The target is an Smr domain-containing protein.

Target sequence: MLSLDLHPIFRNNRDIELALRQFLFRANHSGERVVEIIPGKGSGRLKARVLAFLDQKHIRRLYVRREVDAGNTGRILIYFQ

Starting nanobody, numbered sequentially along the chain: QVQLVETGGGSVQAGDSLTLSCAASERLSRIDAMGWYRQVPGKEREPVAALIIFINRINYADSVEGRFTISRDNAKNTMYLRMSSLKPEDTAVYYCAAALFSRSRGGGYYWGQGTQVTVSS

A model of the two together, with the target as the first chain:
């Protein structure tokens, strides 16, 4: 499973947005059925940013559905069936 | 598991140049992002430069932009940080870091041991 953890390396919004775009493109072309994005601990700002990114029209067509895993630090699961 | 080994640290005078190397135990083509961090005792580790390979993006901290250059040699599995116009405030332990985004292939976040850079006025 591909896993993008935004917490340790990505510290500016432009790089986060580029990382999200390329991660989703890679996931869509990789044959993975499910992938995860870990927006990090502490605030809801990055999580909200990730969810808003996923709702963009050209991004939404890349995946089937998304799920917020409330039981695991708020990770976001993305399904590509 | 990815092992990272920094070399090239040392003591120099203000205005000098120094190049750090980070040798990876994996091919750089299998690494999704690499970067340099630095730490002054008593302070948090701070980002210096990042080579975000999977998006073909390089970024620098504002304090080093124009003076430092990150680069790589894929044949040697090595990332470099060329530091020019060094200042006493660049004195720190410099760490190499790497990220792999595939858990099924030993993914995770990895750090080197650090190398000391000391810049005298």

All structures and binding outcomes here come from computed predictions of the interface, not from measurement.

## Round 1: S102E

In this model, S102E in CDR3 appears to improve binding. Serine and glutamate both merely graze target Met1 and Leu2, so the contacts do not explain the gain. The variant becomes the working design.

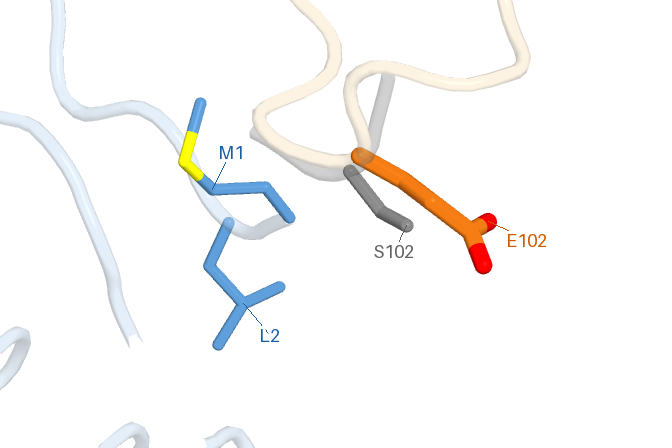
S102E beside target Met1 and Leu2, with the old side chain gray, the new one orange and target residues blue. In every panel, a dashed line is a polar contact in that particular model; the text follows the consensus of the predictions, so the two can differ.

## Round 2: N59Q, A99R and Y109W

With N59Q in CDR2 and A99R and Y109W in CDR3, the binder is predicted to underperform the working design. Gln59 hydrogen-bonds to target Asp15 and the Phe10–Arg11 backbone, Arg99 forms a salt bridge with target Asp5, and Trp109 keeps tyrosine's packing on target Pro8 but not on Asp5 or Ile9. The binder also shifts, losing the salt bridge from its Asp32 to target Arg26. No single substitution can be blamed, and the set is dropped.

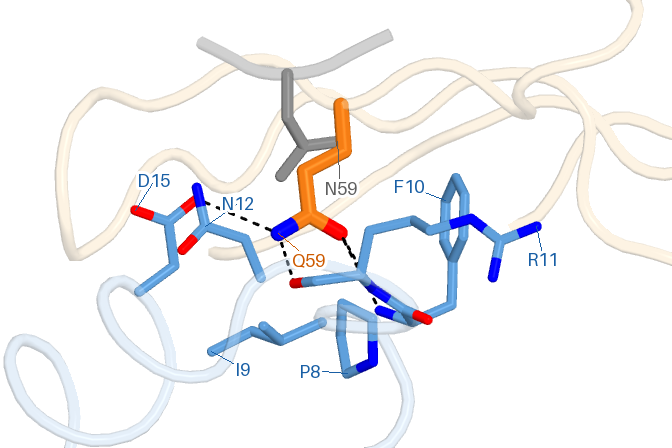
N59Q with target Pro8 through Asn12 and Asp15.

## Round 3: A99R

The A99R variant's modelled grip on the target is looser than before. Alanine has no lasting contact, whereas arginine pairs with the carboxylate of target Asp5. However, binder Tyr109 stops packing against that aspartate, and binder Arg57 leaves target Leu18. These losses may outweigh the new salt bridge, and Ala99 stays.

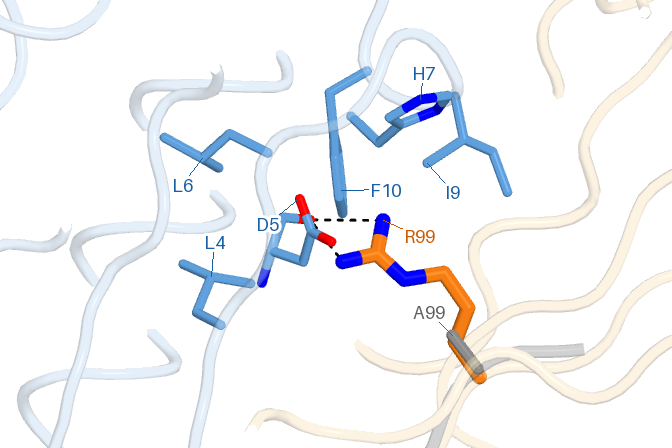
A99R with target Leu4 through His7, Ile9 and Phe10.

## Round 4: R103S

With R103S in CDR3, predicted affinity decreases. Serine retains the backbone hydrogen bond to target Met1 but loses arginine's packing there and its salt bridge to target Glu36. Removing a positive charge near target Arg75 apparently does not compensate, and Arg103 is retained.

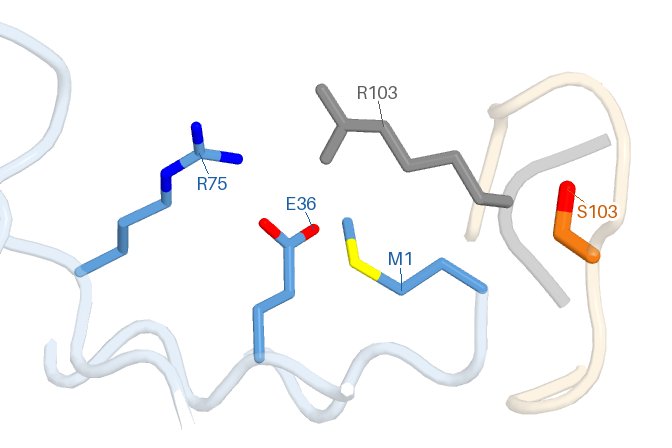
R103S with target Met1, Glu36 and Arg75.

## Round 5: D32F, N59Q and F101L

Together, D32F, N59Q and F101L appear to leave the modelled binder better at binding. In CDR1, position 32 trades a salt bridge with target Arg26 for nonpolar packing against target Leu4, Pro8 and Ile9. Where Asn59 bonds to the backbone of target Ile9, the longer Gln59 reaches the backbone of Phe10 and Arg11, as well as Asp15. In CDR3, Leu101 preserves the backbone bond to target Ser3 and contact with Phe23, exchanging Leu4 for Arg26.

Burial of nonpolar surface and added hydrogen bonding could both help, but their effects cannot be separated. All three substitutions are carried forward.

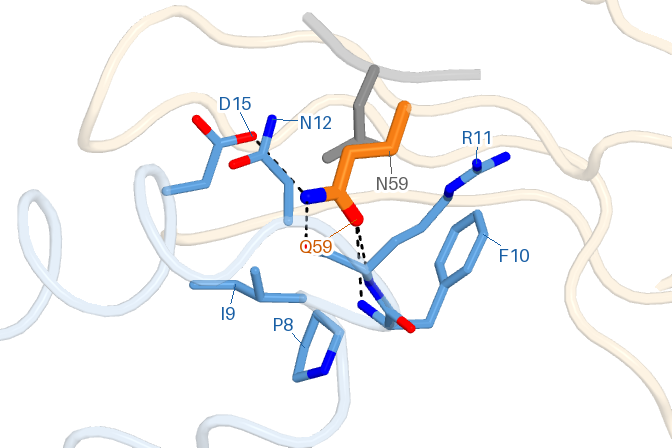
N59Q with target Pro8 through Asn12 and Asp15.

## Round 6: L101N

Carrying L101N, the binder is expected to underperform the working design. The backbone bond to target Ser3 survives, but leucine's packing against Phe23 and Arg26 on the target helix disappears. A polar amide probably suits this surface less well than a hydrophobic side chain, and Leu101 stays.

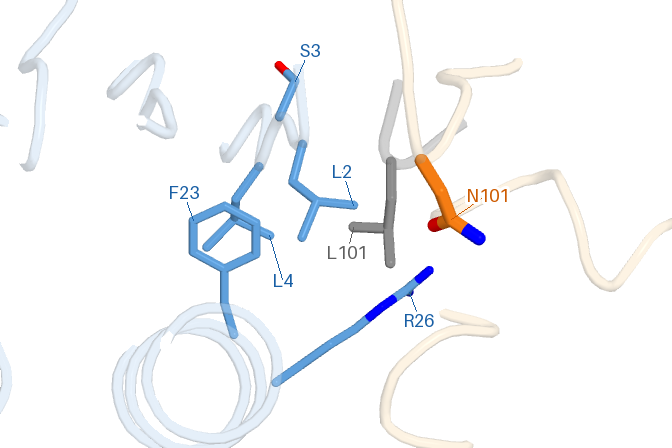
L101N with target Leu2, Ser3, Leu4, Phe23 and Arg26.

## Round 7: A99R

With A99R on the current working design, the computed grip is neither tighter nor looser. Alanine only brushes target Pro8, while arginine hydrogen-bonds to target Ser3 and forms a salt bridge with Asp5. Losses elsewhere may cancel these gains, as binder Ile55 leaves target Gln22 and binder Gln59 leaves target Arg11. The substitution is not adopted.

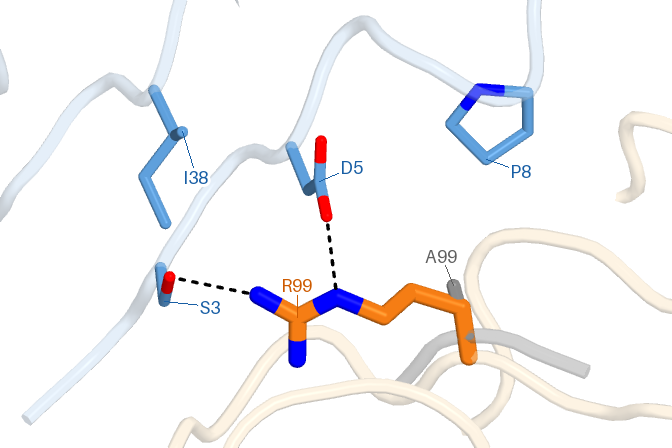
A99R with target Ser3, Asp5, Pro8 and Ile38.

## Round 8: R103S

The R103S variant's predicted affinity is maintained. In this working design, Arg103 lies near the like charge of target Arg75 and has no salt bridge, so there is probably little to lose. Serine hydrogen-bonds to target Glu36 and, through its backbone, to Met1. The working design is unchanged.

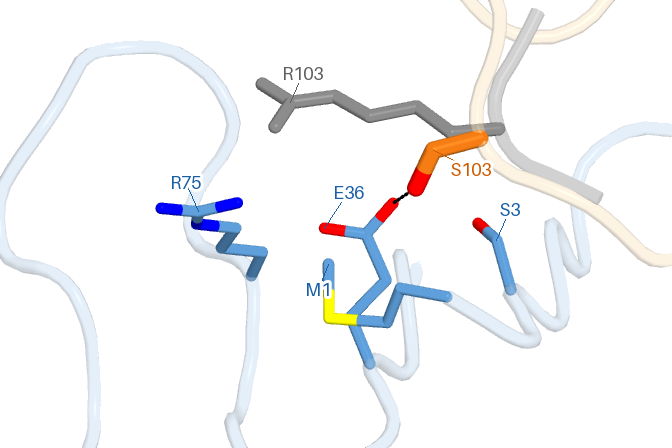
R103S with target Met1, Ser3, Glu36 and Arg75.

## Round 9: A50I

In the model, A50I in CDR2 appears to strengthen binding. Alanine rests against target Phe10, yet the larger isoleucine only skims Pro8 and Ile9, so the benefit may be indirect. Framework Tyr37 of the binder gains a hydrogen bond to the target Pro8 backbone, and binder Ile52 meets target Asp15, although some other packing on Pro8 and Ile9 is lost. Ile50 joins the working design.

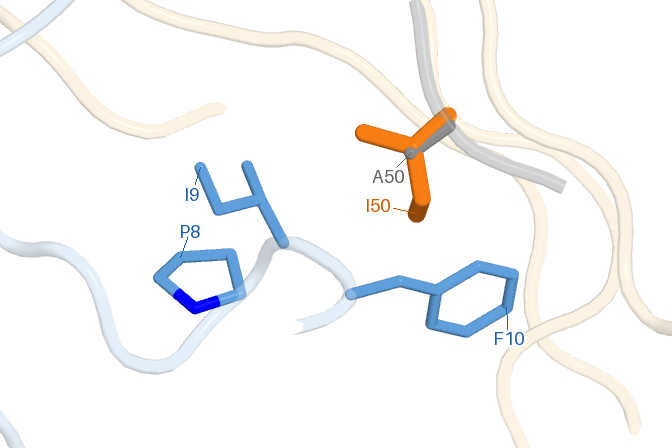
A50I with target Pro8, Ile9 and Phe10.

## Round 10: A99R, R103S and Y109W

With A99R, R103S and Y109W combined, the binder falls short of the working design in the prediction. Arg99 gains a salt bridge to target Asp5, Ser103 replaces the bridge to target Glu36 with a hydrogen bond, and position 109 moves from target His7 and Pro8 to Ile9. Binder Tyr37 and Pro47 also lose their contacts with the target loop. The cause cannot be assigned from this round, and none of the three is kept.

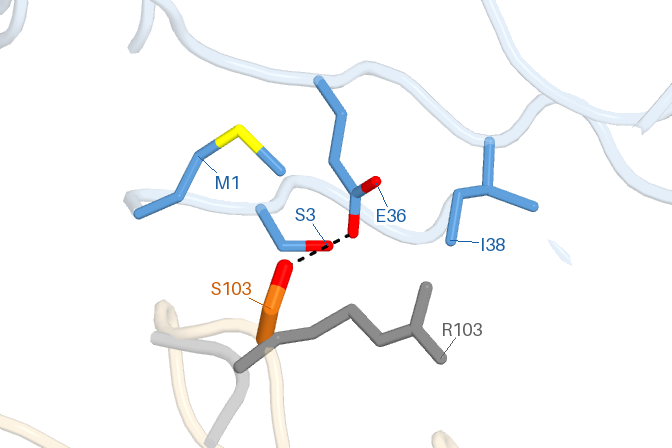
R103S with target Met1, Ser3, Glu36 and Ile38.

## Round 11: A99R

With A99R alone, the predicted grip is looser than before. Unlike the nearly uninvolved alanine, arginine hydrogen-bonds to the backbone of target Asp5 and His7. Meanwhile, binder Tyr37 loses its bond to target Pro8, and target Phe10 trades contact with binder Pro47 for Phe32 and Ile52. Fitting the long side chain seems to disturb the surrounding interface, and Ala99 remains.

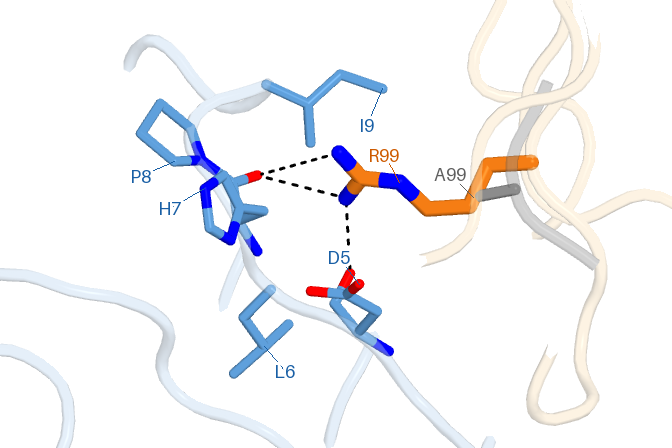
A99R with target Asp5 through Ile9.

## Round 12: R103S

The R103S variant's computed affinity decreases. Here Arg103 does form a salt bridge with target Glu36, for which serine offers only a hydrogen bond. The contacts from binder Tyr37 to target Pro8 and from binder Ile52 to target Asp15 also disappear. Taken with rounds 4 and 8, this suggests that arginine is useful when it reaches Glu36, and it is retained.

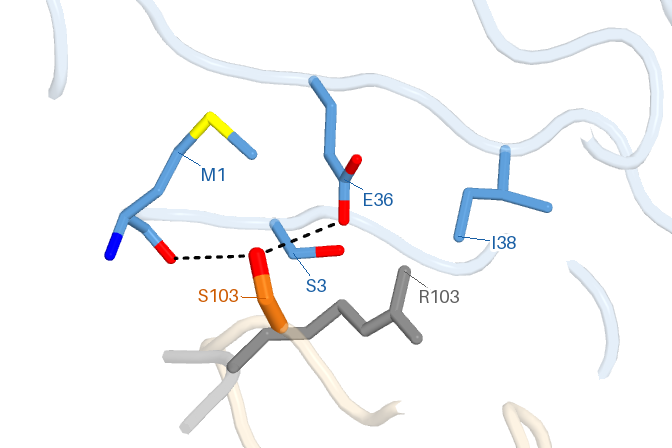
R103S with target Met1, Ser3, Glu36 and Ile38.

## Round 13: Y109W

Y109W alone appears to leave the binder worse at binding in this model. Tyrosine lies against target His7 and Pro8, whereas tryptophan makes only glancing contact with Asp5 and His7. Binder Leu101 also loses target Phe23, suggesting that the larger ring unsettles CDR3. Tyr109 stays.

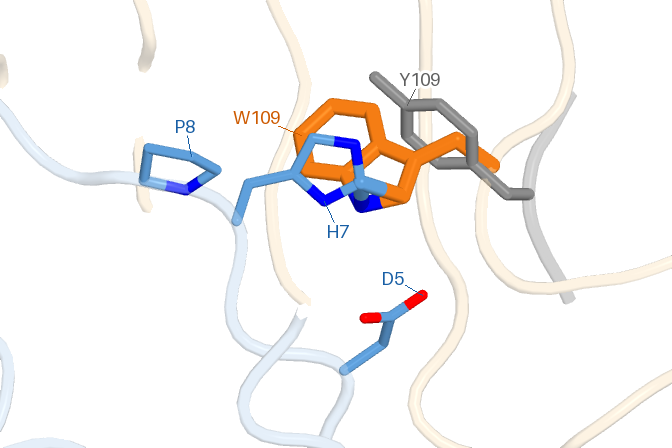
Y109W with target Asp5, His7 and Pro8.

## Round 14: Y109K

With Y109K, the binder is predicted to perform like the working design. Lysine gives up most of tyrosine's contact with target His7 and Pro8, and binder Tyr37 loses its bond to Pro8. Neither interaction therefore seems essential, and lost packing at position 109 is unlikely to explain the tryptophan result alone. Lysine is not adopted.

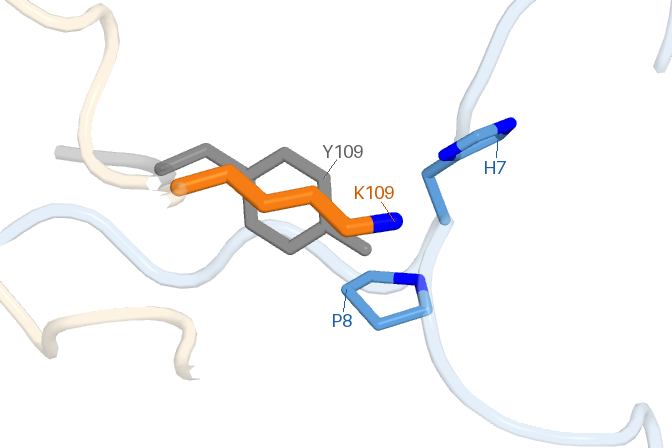
Y109K with target His7 and Pro8.

## Round 15: Y109R

The Y109R variant's modelled grip is no tighter or looser than before. Arginine preserves the packing against target His7 and Pro8 and adds a salt bridge to Asp5. The cost of removing water from the charged groups may offset their attraction. The working design keeps tyrosine.

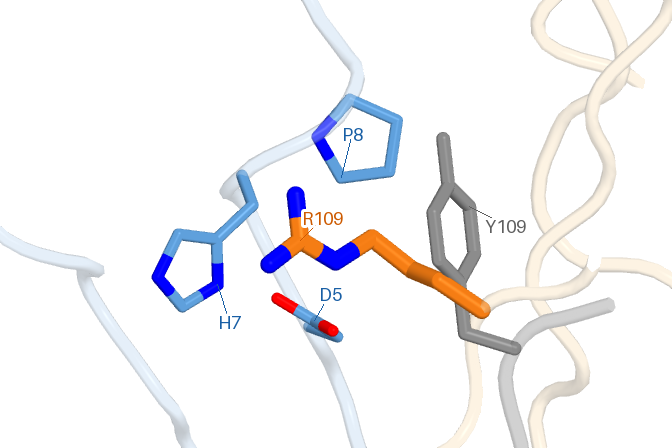
Y109R with target Asp5, His7 and Pro8.

## Round 16: A99R, L100T and Y109W

With A99R, L100T and Y109W in CDR3, predicted affinity falls. Arg99 gains bonds to target Asp5 and His7, Trp109 leaves target His7 and Pro8 for Ile9, and Thr100, like leucine, hardly reaches target Ser3. Binder Tyr37 and Pro47 again lose their loop contacts. A99R and Y109W are each unfavorable alone on this design, but the effect of L100T is unresolved. The set is discarded.

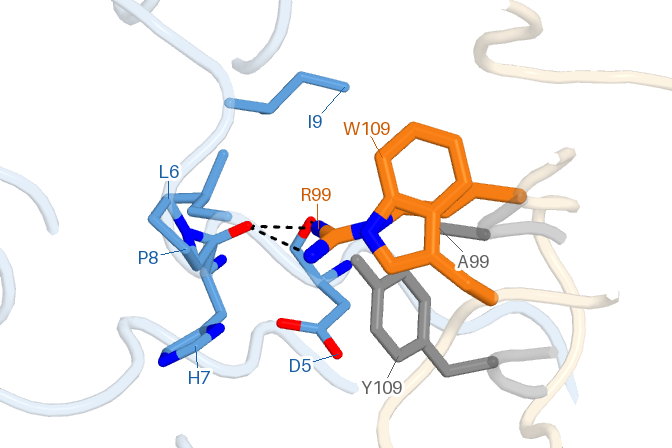
A99R and Y109W with target Asp5 through Ile9.

## Round 17: F54T

In this model, F54T in CDR2 appears to weaken binding. Phenylalanine spans Gln22, Phe23 and Arg26 on the target helix, while threonine scarcely reaches Gln22. The small polar side chain probably leaves this surface uncovered, and new loop contacts from binder Ala33 and Ile50 do not appear to compensate. Phe54 is retained.

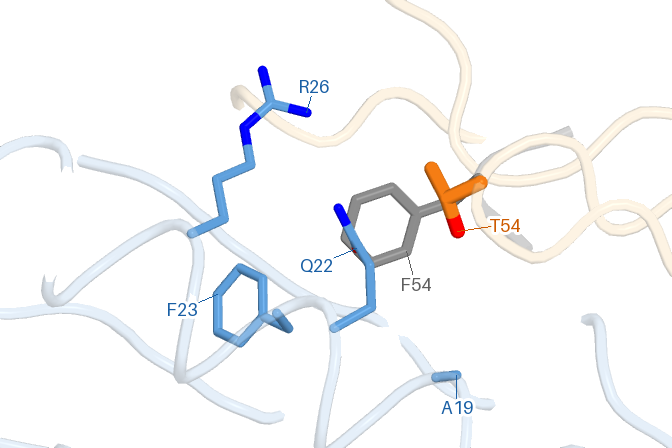
F54T with target Ala19, Gln22, Phe23 and Arg26.

## The resulting design

The best design is that of round 9, carrying D32F, A50I, N59Q, F101L and S102E. It is predicted to bind far better than the starting nanobody, with moderate confidence in the modelled interface.

Final sequence: QVQLVETGGGSVQAGDSLTLSCAASERLSRIFAMGWYRQVPGKEREPVAILIIFINRIQYADSVEGRFTISRDNAKNTMYLRMSSLKPEDTAVYYCAAALLERSRGGGYYWGQGTQVTVSS

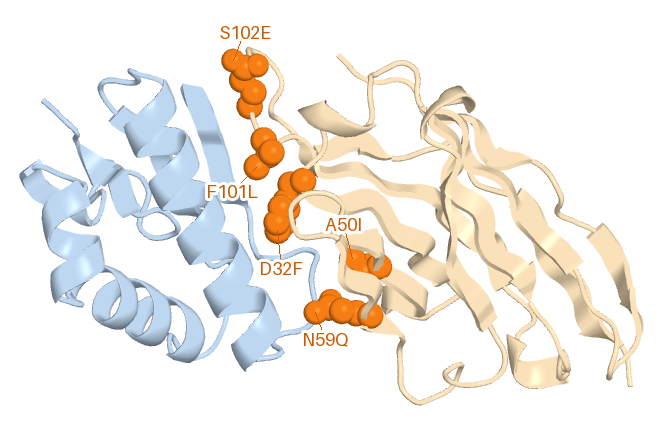
The final complex, with the target pale blue, the binder pale orange and side chains that differ from the start as orange spheres.

The predictions favor hydrophobic coverage of the target's helix and the loop before it. Binder Phe54 and Leu101 both meet target Phe23, and a small polar replacement at either position lowers predicted binding. Binder Ile52 and Ile55 extend this surface. Phe32 against target Leu4, Ile9 and Ala19, and Gln59 bonded to target Asp15 and the Phe10 backbone, are supported only as a group with Leu101. Ile50 and Glu102 each help in the model despite little direct contact.

Along the target strands, the predictions favor backbone bonds from binder positions 101 and 103 to target Ser3 and Met1, with Arg103 reaching target Glu36. Binder position 109 accepts tyrosine, lysine or arginine, but tryptophan is disfavored. Arginine at binder position 99 is also best avoided: its new contacts with target Asp5 come with losses elsewhere and never improve predicted binding.